Client: The target is precorrin-6Y C5,15-methyltransferase (decarboxylating)/precorrin-6A/cobalt-precorrin-6A reductase from Eubacterium pyruvativorans.

Target sequence: MKITVFSGTTEGRIVSCILAEEGHEVTVSVVSGYGRETQGTMPGIRVLTGPKLPGEVRRLLAGQDLLIDATHPYAAHITETLRQVTKELGIPYRRLLRPAGKLPEGLSEGMGEEAGEICFAGSAAEAAALLNGTEGNILLTTGSKELHAYRGIPRERLMVRVLPSGKALESCERENIPHRNIIAMQGPFREELNRALIHQFQIRWLVTKDGGSAGGFEEKIRAARSSGCGIIVIRRPEDRGLSMESILKEVRKGIE

Starting minibinder: MTAEEFVKLVKEYPKPGTIIVIRDKDGERLLISPPPESIDDLIEFGKKKNYEVEIISLKDVKED

This is the structural model for those sequences.
């Protein structure tokens, strides 16, 4: 089969390799040069780099037998484009997502009531509502795009970790985040750095997205647990996909 | 947080050795650990806001 994988996740890299080993003609699309290097090279895999406009997506998918969308759960724009274009072309679309994030052992099983308490929220707005009933400082690790959701929370409580860019800093200023509360750094963030930030800012609540193990999620959880922090995990309940095993079974059986 | 404390944090992430310090009109510091491709964008941000921008090369800060 001629299979295109829009990647950016570990699952996308692994599934593309398995499909190529099984004799399929595989094209992998990644956004960045870093993503290209992480994908590597393998016989039977063609790698394309860079963001794709809808017209480019149409040209890429013309004549393909299957699209696997293995982009990050929070890449909603490209997922919408892929769903639209595959529907227009009549090409099968499959969303590859790992199961909802697995927490480190001891957080969801065998954990004491007070150590590493975890609350799940369906949105930034819901996370903010949970935090309104709490005291102490909050470390937001969810980027700058949803800062407006926290407007009801005193600014002195909010420490915000953002990409070191003018756009992210302007978002922080628009939401009246004090400059001393802005942590403008690029990852990856090891557990030790997360722990140091928690200590430095006396953080009581860490807010994170469920991006799985490849997104540094476990490092944040372990740092918060070891520091006695409460944890709020933002998880979008409507973002459903298939496991790698389910997709591979379907391909082996024959799509359609 | 102090610039010294921030330098210690950045050194645990072996990204490019540059720190940008932006001071607003009240003297409050914004501490930034940028990748190289973002430096011009951040200088522009500081100039647009009429903030004072200082660039510190961490390659010149070794053997602490």
């Amino acid at each position: 089969m001629k299979i295109t994988v829009f990647s950016g996740t570990t699952e996308g890299r692994i599934v593309s390799c398995i499909l190529a080993e099984e004799g399929h003609e595989v094209t992998v699309s990644v956004v960045s040069g870093y993503g290209r290097e992480t994908q590597g090279t393998m016989p039977g895999i063609r790698v394309l780099t860079g963001p794709k406009l809808p017209g480019e997506v149409r040209r890429l998918l013309a004549g393909q037998d299957l699209l696997i969308d293995a982009t990050h759960p929070y890449a909603a724009h490209i997922t919408e484009t892929l769903r639209q274009v595959t529907k227009e072309l009549g090409i099968p679309y499959r969303r590859l997502l790992r199961p909802a994030g697995k927490l480190p052992e001891g957080l969801s099983e065998g954990m004491g009531e007070e150590a590493g308490e975890i609350c799940f929220a369906g949105s930034a707005a819901e996370a903010a509502a949970l935090l309104n009933g709490t005291e102490g400082n909050i470390l937001l690790t969810t980027g700058s795009k949803e800062l407006h959701a926290y407007r009801g929370i005193p600014r002195e409580r909010l420490m915000v970790r953002v990409l070191p860019s003018g756009k992210a800093l302007e978002s922080c200023e628009r939401e009246n985040i004090p400059h001393r509360n802005i942590i403008a750094m690029q990852g990856p963030f090891r557990e030790e750095l997360n722990r140091a930030l928690i200590h430095q800012f006396q953080i009581r609540w860490l807010v994170t997205k469920d991006g799985g193990s490849a997104g540094g999620f476990e490092e944040k959880i372990r740092a918060a647990r070891s520091s006695g922090c409460g944890i709020i995990v933002i998880r979008r309940p409507e973002d459903r996909g298939l496991s790698m095993e389910s997709i591979l079974k379907e391909v082996r059986k024959g799509i359609e | 947080m102090t610039a010294e404390e921030f330098v210690k944090l950045v050194k645990e992430y072996p990204k490019p050795g540059t720190i940008i310090v932006i001071r607003d009109k009240d003297g409050e510091r914004l501490l930034i650990s940028p990748p190289p491709e973002s430096i011009d964008d951040l200088i522009e941000f500081g100039k647009k806001k009429n903030y004072e921008v200082e660039i510190i090369s961490l390659k010149d800060v070794k053997e602490d």

Consultant: Every binding outcome here is judged from the interface of a predicted structure, so both are computed rather than measured.

Client: The first design is F6V+E28K+I32Q+L42P. On the target, these binder residues meet M185 (F6), R180 (E28, by a salt bridge), P164 and A184 (I32), and P164 and S165 (L42). What happens?

Consultant: Predicted binding is greatly reduced, and no reliable complex emerges. Lysine may repel R180, proline may distort the binder's second helix, and the other swaps probably cost hydrophobic contact, but their effects can't be separated.

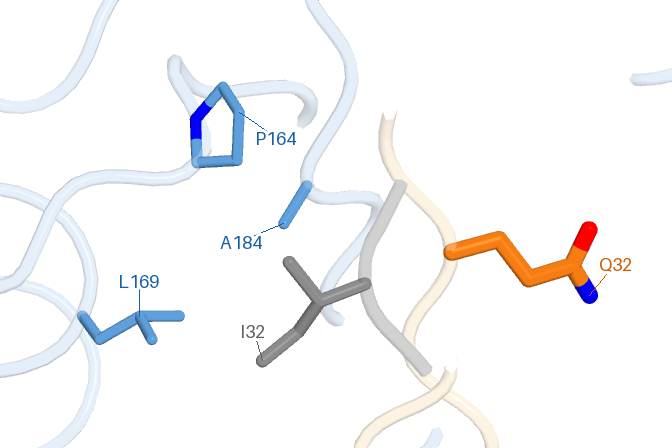
I32Q near target P164, L169 and A184, with the old side chain gray, the new one orange and target residues blue. Dashes in these pictures mark polar contacts in a single prediction; the discussion ignores those that don't recur across predictions.

Client: What about M1N+L42V? Binder M1 rests against target Q200 and F201, and L42 against P164 and S165.

Consultant: The pair is predicted to weaken binding. N1 has no lasting contact, and V42 keeps only S165, suggesting that the longer hydrophobic side chains fit better.

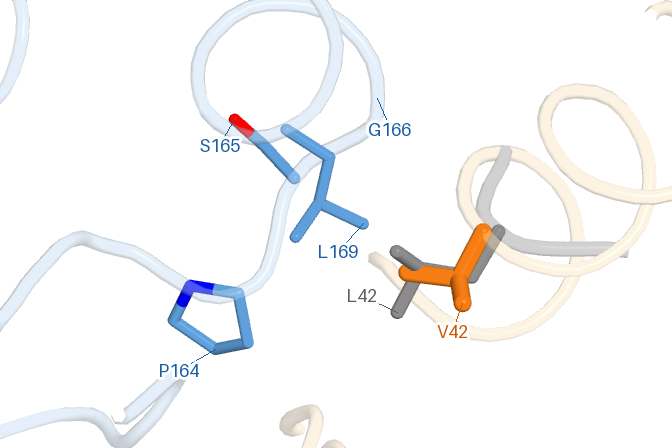
L42V beside target P164, S165, G166 and L169.

Client: D41L+F45R changes the binder's second helix, where D41 hydrogen-bonds to the target's G166 backbone and F45 covers G166, L169, E170 and E173.

Consultant: Predicted affinity decreases sharply, and the binder's placement becomes uncertain. Leucine's side chain cannot make that hydrogen bond, and arginine probably replaces the ring poorly against L169.

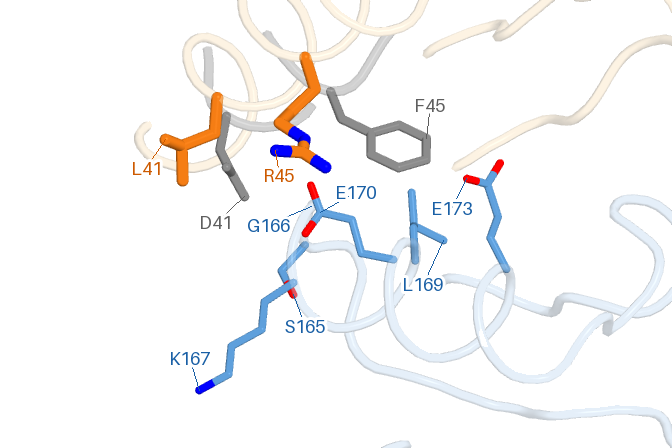
F45R+D41L laid onto the earlier design's pose, with target S165, G166, K167, L169, E170 and E173.

Client: And P16H+K48R? P16, in a binder loop, has no stable target contact, while K48 forms a salt bridge with target E170.

Consultant: Predicted binding is improved, making this the best design so far. H16 hydrogen-bonds to target Q186, R48 keeps the bridge, and binder Y13 gains contact with target E192. The added contacts may explain the gain, though neither swap is tested alone.

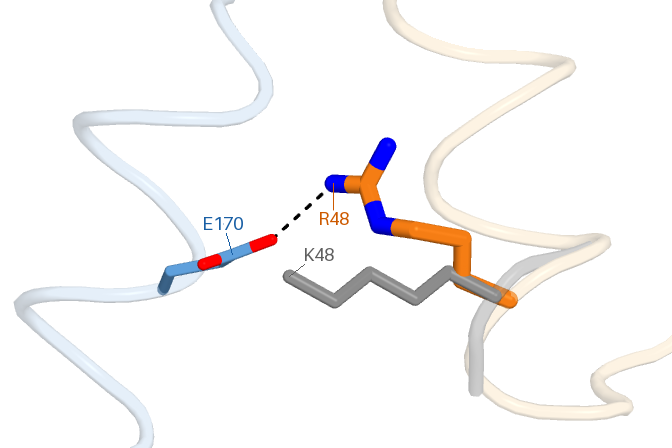
K48R with target E170.

Client: Carrying both forward, what does R29F+D41Y do? R29, on the binder's second strand, grazes target H179 and R180, and D41 bonds to the G166 backbone.

Consultant: It is a far poorer predicted binder, with no dependable docking. Tyrosine may be too bulky where aspartate approaches the target's backbone, although R29F could contribute.

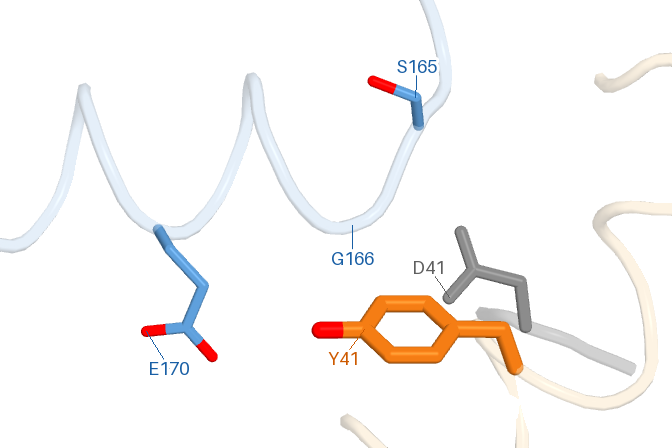
D41Y near target S165, G166 and E170.

Client: H16Q+R29P replaces the histidine bonded to target Q186 and the arginine skimming target H179 and R180. How does it fare?

Consultant: It is predicted to diminish binding severely, leaving no trustworthy arrangement to inspect. The old contacts don't explain so large a drop, since the starting design also lacks the histidine's bond.

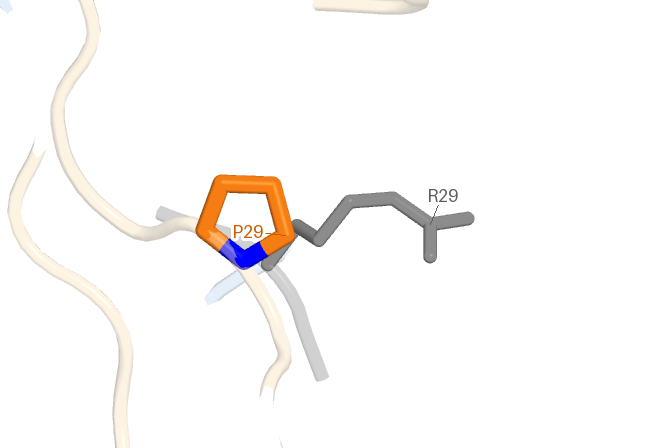
The binder's R29P swap in close-up.

Client: What of M1K+R29T? Binder M1 lies against the target's Q200 patch, and R29 has those glancing contacts with H179 and R180.

Consultant: Predicted affinity decreases steeply, and the complex can't be modelled with confidence. As with M1N, a polar replacement may suit that patch less than methionine does, but threonine's share is unknown.

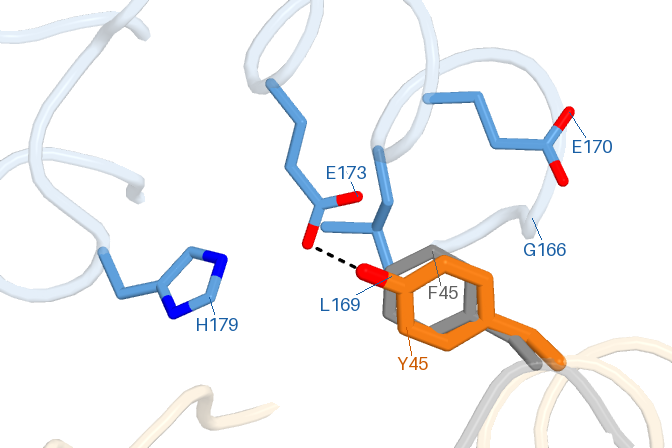
F45Y with target G166, L169, E170, E173 and H179.

Client: Before moving on, there is I32F+F45Y, which comes just ahead of M1K+R29T in order and starts from the same design. Binder I32 touches target P164 and A184, and F45 spans G166, L169, E170 and E173.

Consultant: Predicted binding is much reduced, with no convincing placement. Both swaps add bulk, so crowding at either site is plausible.

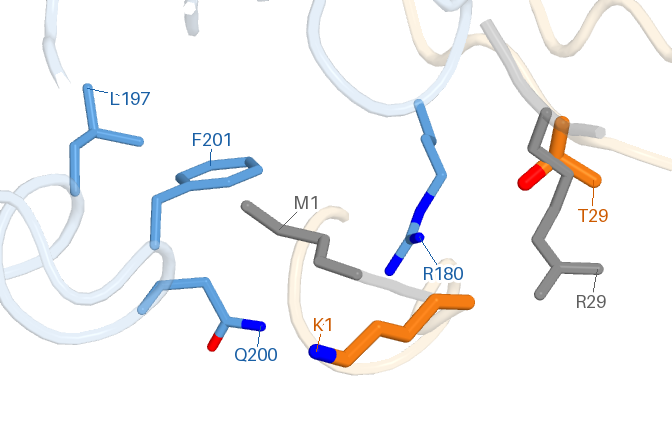
M1K+R29T laid onto the earlier design's pose, with target R180, L197, Q200 and F201.

Client: In S33F+F45I, binder S33 pairs its backbone with target A184 and touches M185, while F45 covers the patch around target L169. What follows?

Consultant: These swaps are predicted to weaken binding greatly, and the bound position is unresolved. Isoleucine probably can't cover the surface that the flat ring does, and phenylalanine at 33 might crowd the strand pairing.

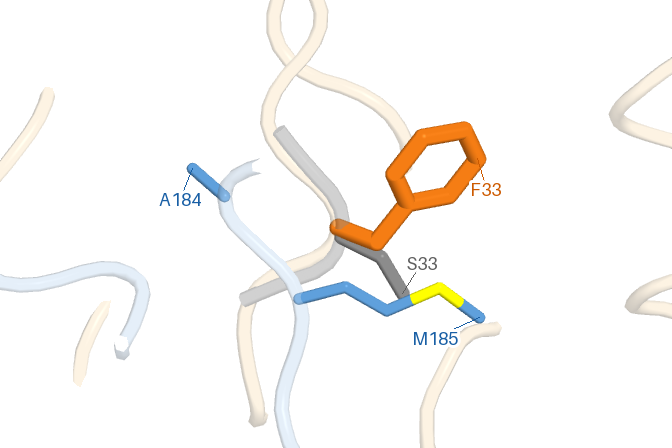
S33F beside target A184 and M185.

Client: How about R29E+L30I on the binder's second strand? R29 brushes target H179 and R180, and L30 sits against L169, H179 and I182.

Consultant: Predicted affinity increases, and this becomes the best design so far. E29 remains peripheral, I30 keeps H179 and I182 but loses L169, and binder L31 gains a backbone hydrogen bond with target A184. Beta-branched isoleucine may steady the strand, and glutamate may suit the nearby positive R180.

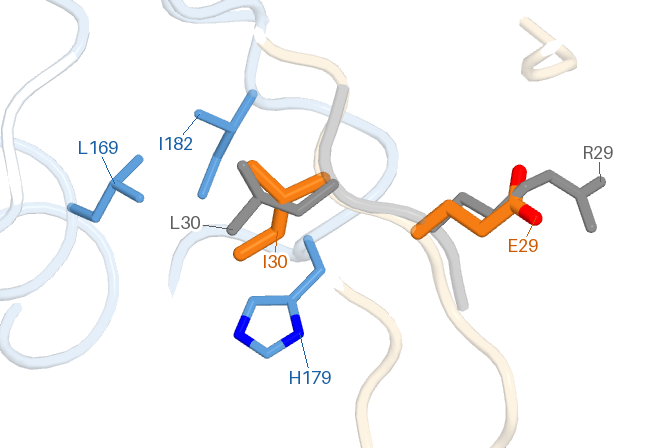
L30I+R29E with target L169, H179 and I182.

Client: With those retained, consider D24N+P35Q. D24, on the binder's first strand, touches and hydrogen-bonds to target H179, and loop residue P35 meets target P164.

Consultant: This is a poorer predicted binder. N24 still touches H179 but loses the bond. Q35 bonds to target Q186 and binder E28 reaches H179, yet binder Y13 loses E192 and L31 loses its A184 pairing. The losses apparently outweigh the gains.

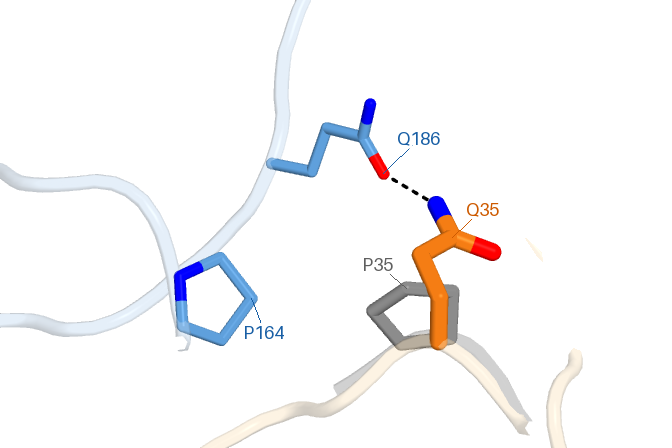
P35Q near target P164 and Q186.

Client: And F6M+K49Y? F6, in the binder's first helix, leans on target I183 and M185, while K49 forms salt bridges with target E170 and E173.

Consultant: Predicted binding is sharply reduced. M6 only grazes M185, and Y49 touches both glutamates and hydrogen-bonds to E170 but carries no charge. Binder M1, L9 and L31 also lose their links to Q200, L193 and A184, respectively. A looser first helix and the missing salt bridges could both matter.

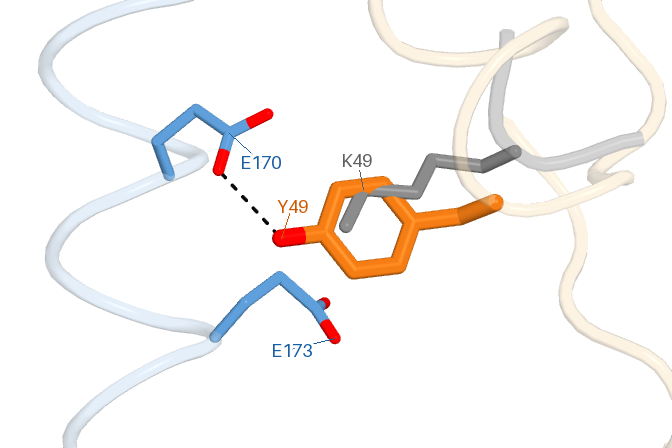
K49Y with target E170 and E173.

Client: Next is Y13F+E29L+L31R+D41P. Binder Y13 contacts target E192 and L193, E29 skims H179 and R180, L31 touches I183 and pairs with A184, and D41 bonds to G166.

Consultant: The combination is predicted to diminish binding greatly, with no credible docked structure. Arginine brings charge beside hydrophobic I183, and proline removes aspartate's hydrogen bond, but no single cause can be picked out.

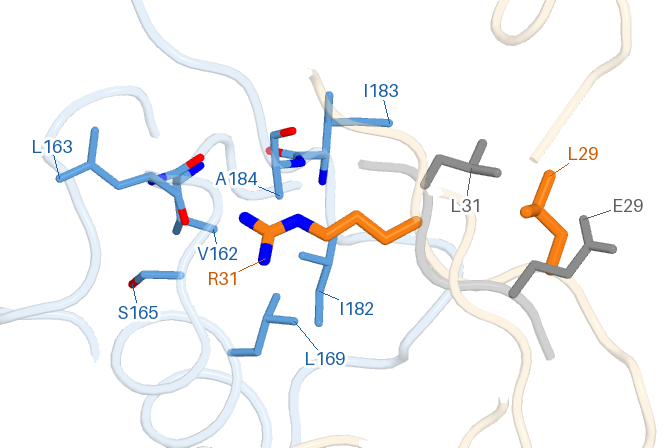
L31R+E29L laid onto the earlier design's pose, with target V162, L163, S165, L169, I182, I183 and A184.

Client: What about L9I+P14G+K15P+S33N? Binder L9 touches target L193. In the following loop, P14 has no regular partner and K15 bonds to the target's P188 backbone. S33 pairs with target A184 and touches M185.

Consultant: They are predicted to boost binding, so all four enter the best design so far. I9 now meets target A196 and Q200, G14 stays free, P15 brushes M185 and Q186, and N33 preserves serine's contacts. Binder P34 takes over target P164 from P35. A reshaped loop may seat the first helix better, though the credit can't be assigned.

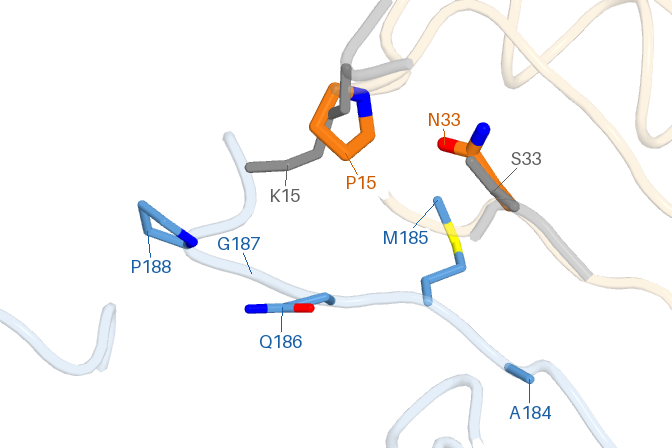
S33N+K15P with target A184, M185, Q186, G187 and P188.

Client: From there, what does E29P+G46A do? Binder E29 lightly touches target H179 and R180, and G46, in the second helix, has no persistent target contact.

Consultant: Predicted binding is essentially unchanged, and neither swap is kept. P29 makes a backbone hydrogen bond with R180, binder E5 settles against target Q200, and H16 bonds to the Q186 backbone, while F6 loses I183. These changes may cancel. Proline is evidently tolerated at 29 here, so the drop with H16Q+R29P can't simply be blamed on it.

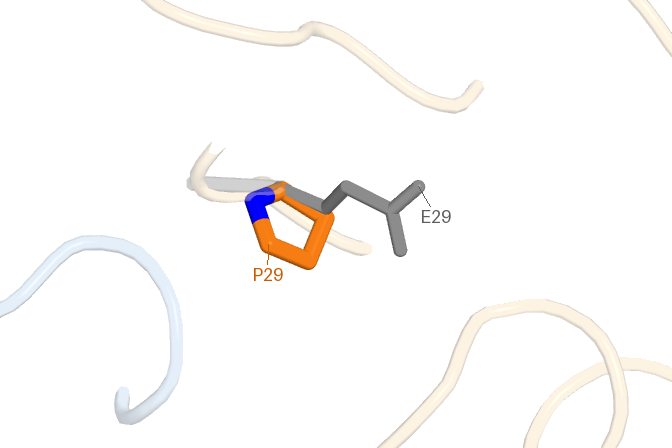
The binder's E29P swap in close-up.

Client: How does I9K+L42R compare? Binder I9 lies against target A196 and Q200, and L42 against P164 and S165.

Consultant: Predicted affinity decreases greatly. K9 keeps only A196, while R42 touches S165 and bonds to the P164 backbone. Binder M1 gains target L197, but P34, P35 and D41 lose their links to P164, Q186 and G166, respectively. The long, charged arginine may displace its neighbors.

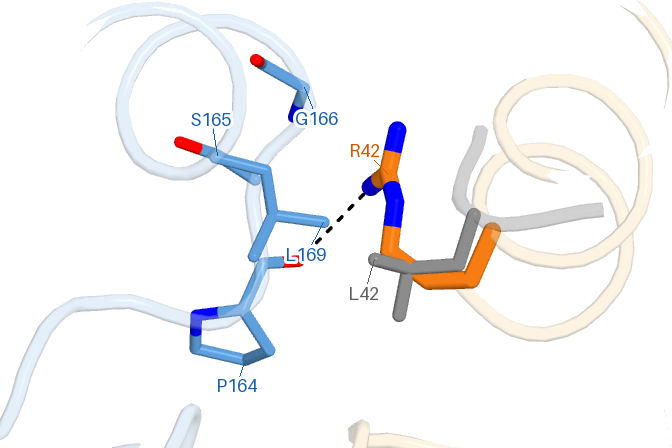
L42R beside target P164, S165, G166 and L169.

Client: And E5N+E12H+L42Y+F45Y? Binder E5 and E12 just reach target Q200 and R190, respectively. L42 meets P164 and S165, and F45 covers G166, L169 and E170.

Consultant: It is a much poorer predicted binder. N5 rests on Q200 and H12 stays marginal. Y42 bonds to the P164 and S165 backbones and reaches L169, while Y45 keeps L169 and bonds to target E173 but leaves G166 and E170. Binder I9 gains target L197, I32 and P34 lose P164, and P35 shifts from Q186 to P164. The new hydrogen bonds seem not to repay the disturbed packing.

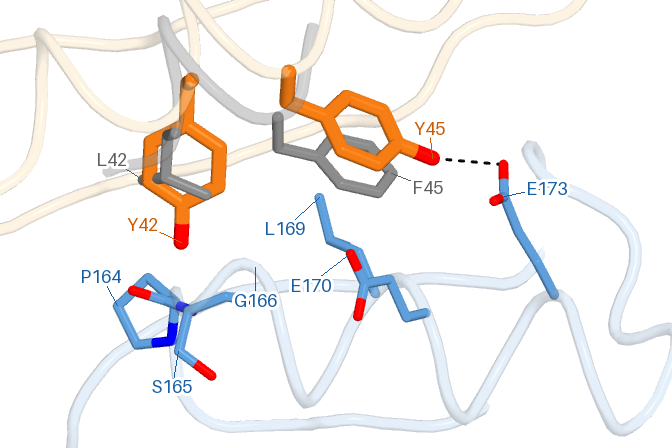
L42Y+F45Y with target P164, S165, G166, L169, E170 and E173.

Client: Which design is best overall?

Consultant: The one carrying L9I+P14G+K15P+P16H+R29E+L30I+S33N+K48R. It is a far better predicted binder than the start, with a confidently modelled interface.

Its sequence: MTAEEFVKIVKEYGPHGTIIVIRDKDGEEILINPPPESIDDLIEFGKRKNYEVEIISLKDVKED

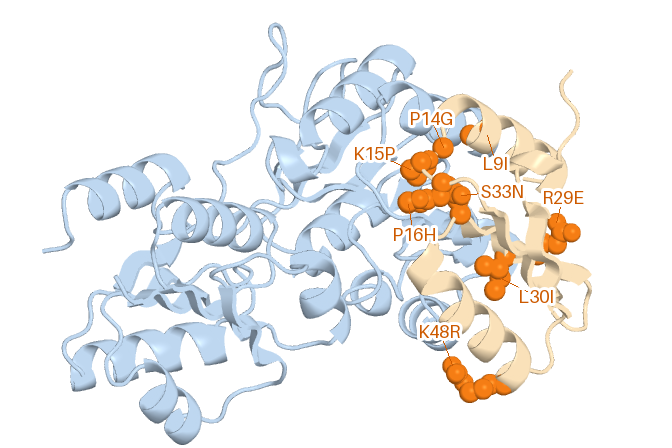
The whole final complex, with the target pale blue, the binder pale orange and side chains that differ from the start as orange spheres.

Client: So what does this target want from a binder?

Consultant: The predictions favor a strand that pairs with target A184 through the backbones of binder residues 31 and 33. Aliphatic side chains flank that pairing, with I30 against target H179 and I182, and I32 against P164 and A184. Position 33 accepts a small polar residue, serine or asparagine. Nearby, acidic D24 and E28 on the binder engage target H179 and R180.

In the binder's second helix, they favor aspartate at 41 for the G166 backbone, leucine at 42 for P164 and S165, phenylalanine at 45 over L169, and positive charges at 48 and 49 for E170 and E173. At the binder's N-terminal end, they favor hydrophobic or aromatic residues: M1 by target F201, F6 on I183 and M185, I9 by A196, and Y13 on L193.

They disfavor added charge at hydrophobic contacts and extra bulk around target P164. Every design that alters binder 32, 41, 42 or 45 has reduced predicted binding, even when new hydrogen bonds appear. Because the swaps always come in groups, each of these preferences remains an inference.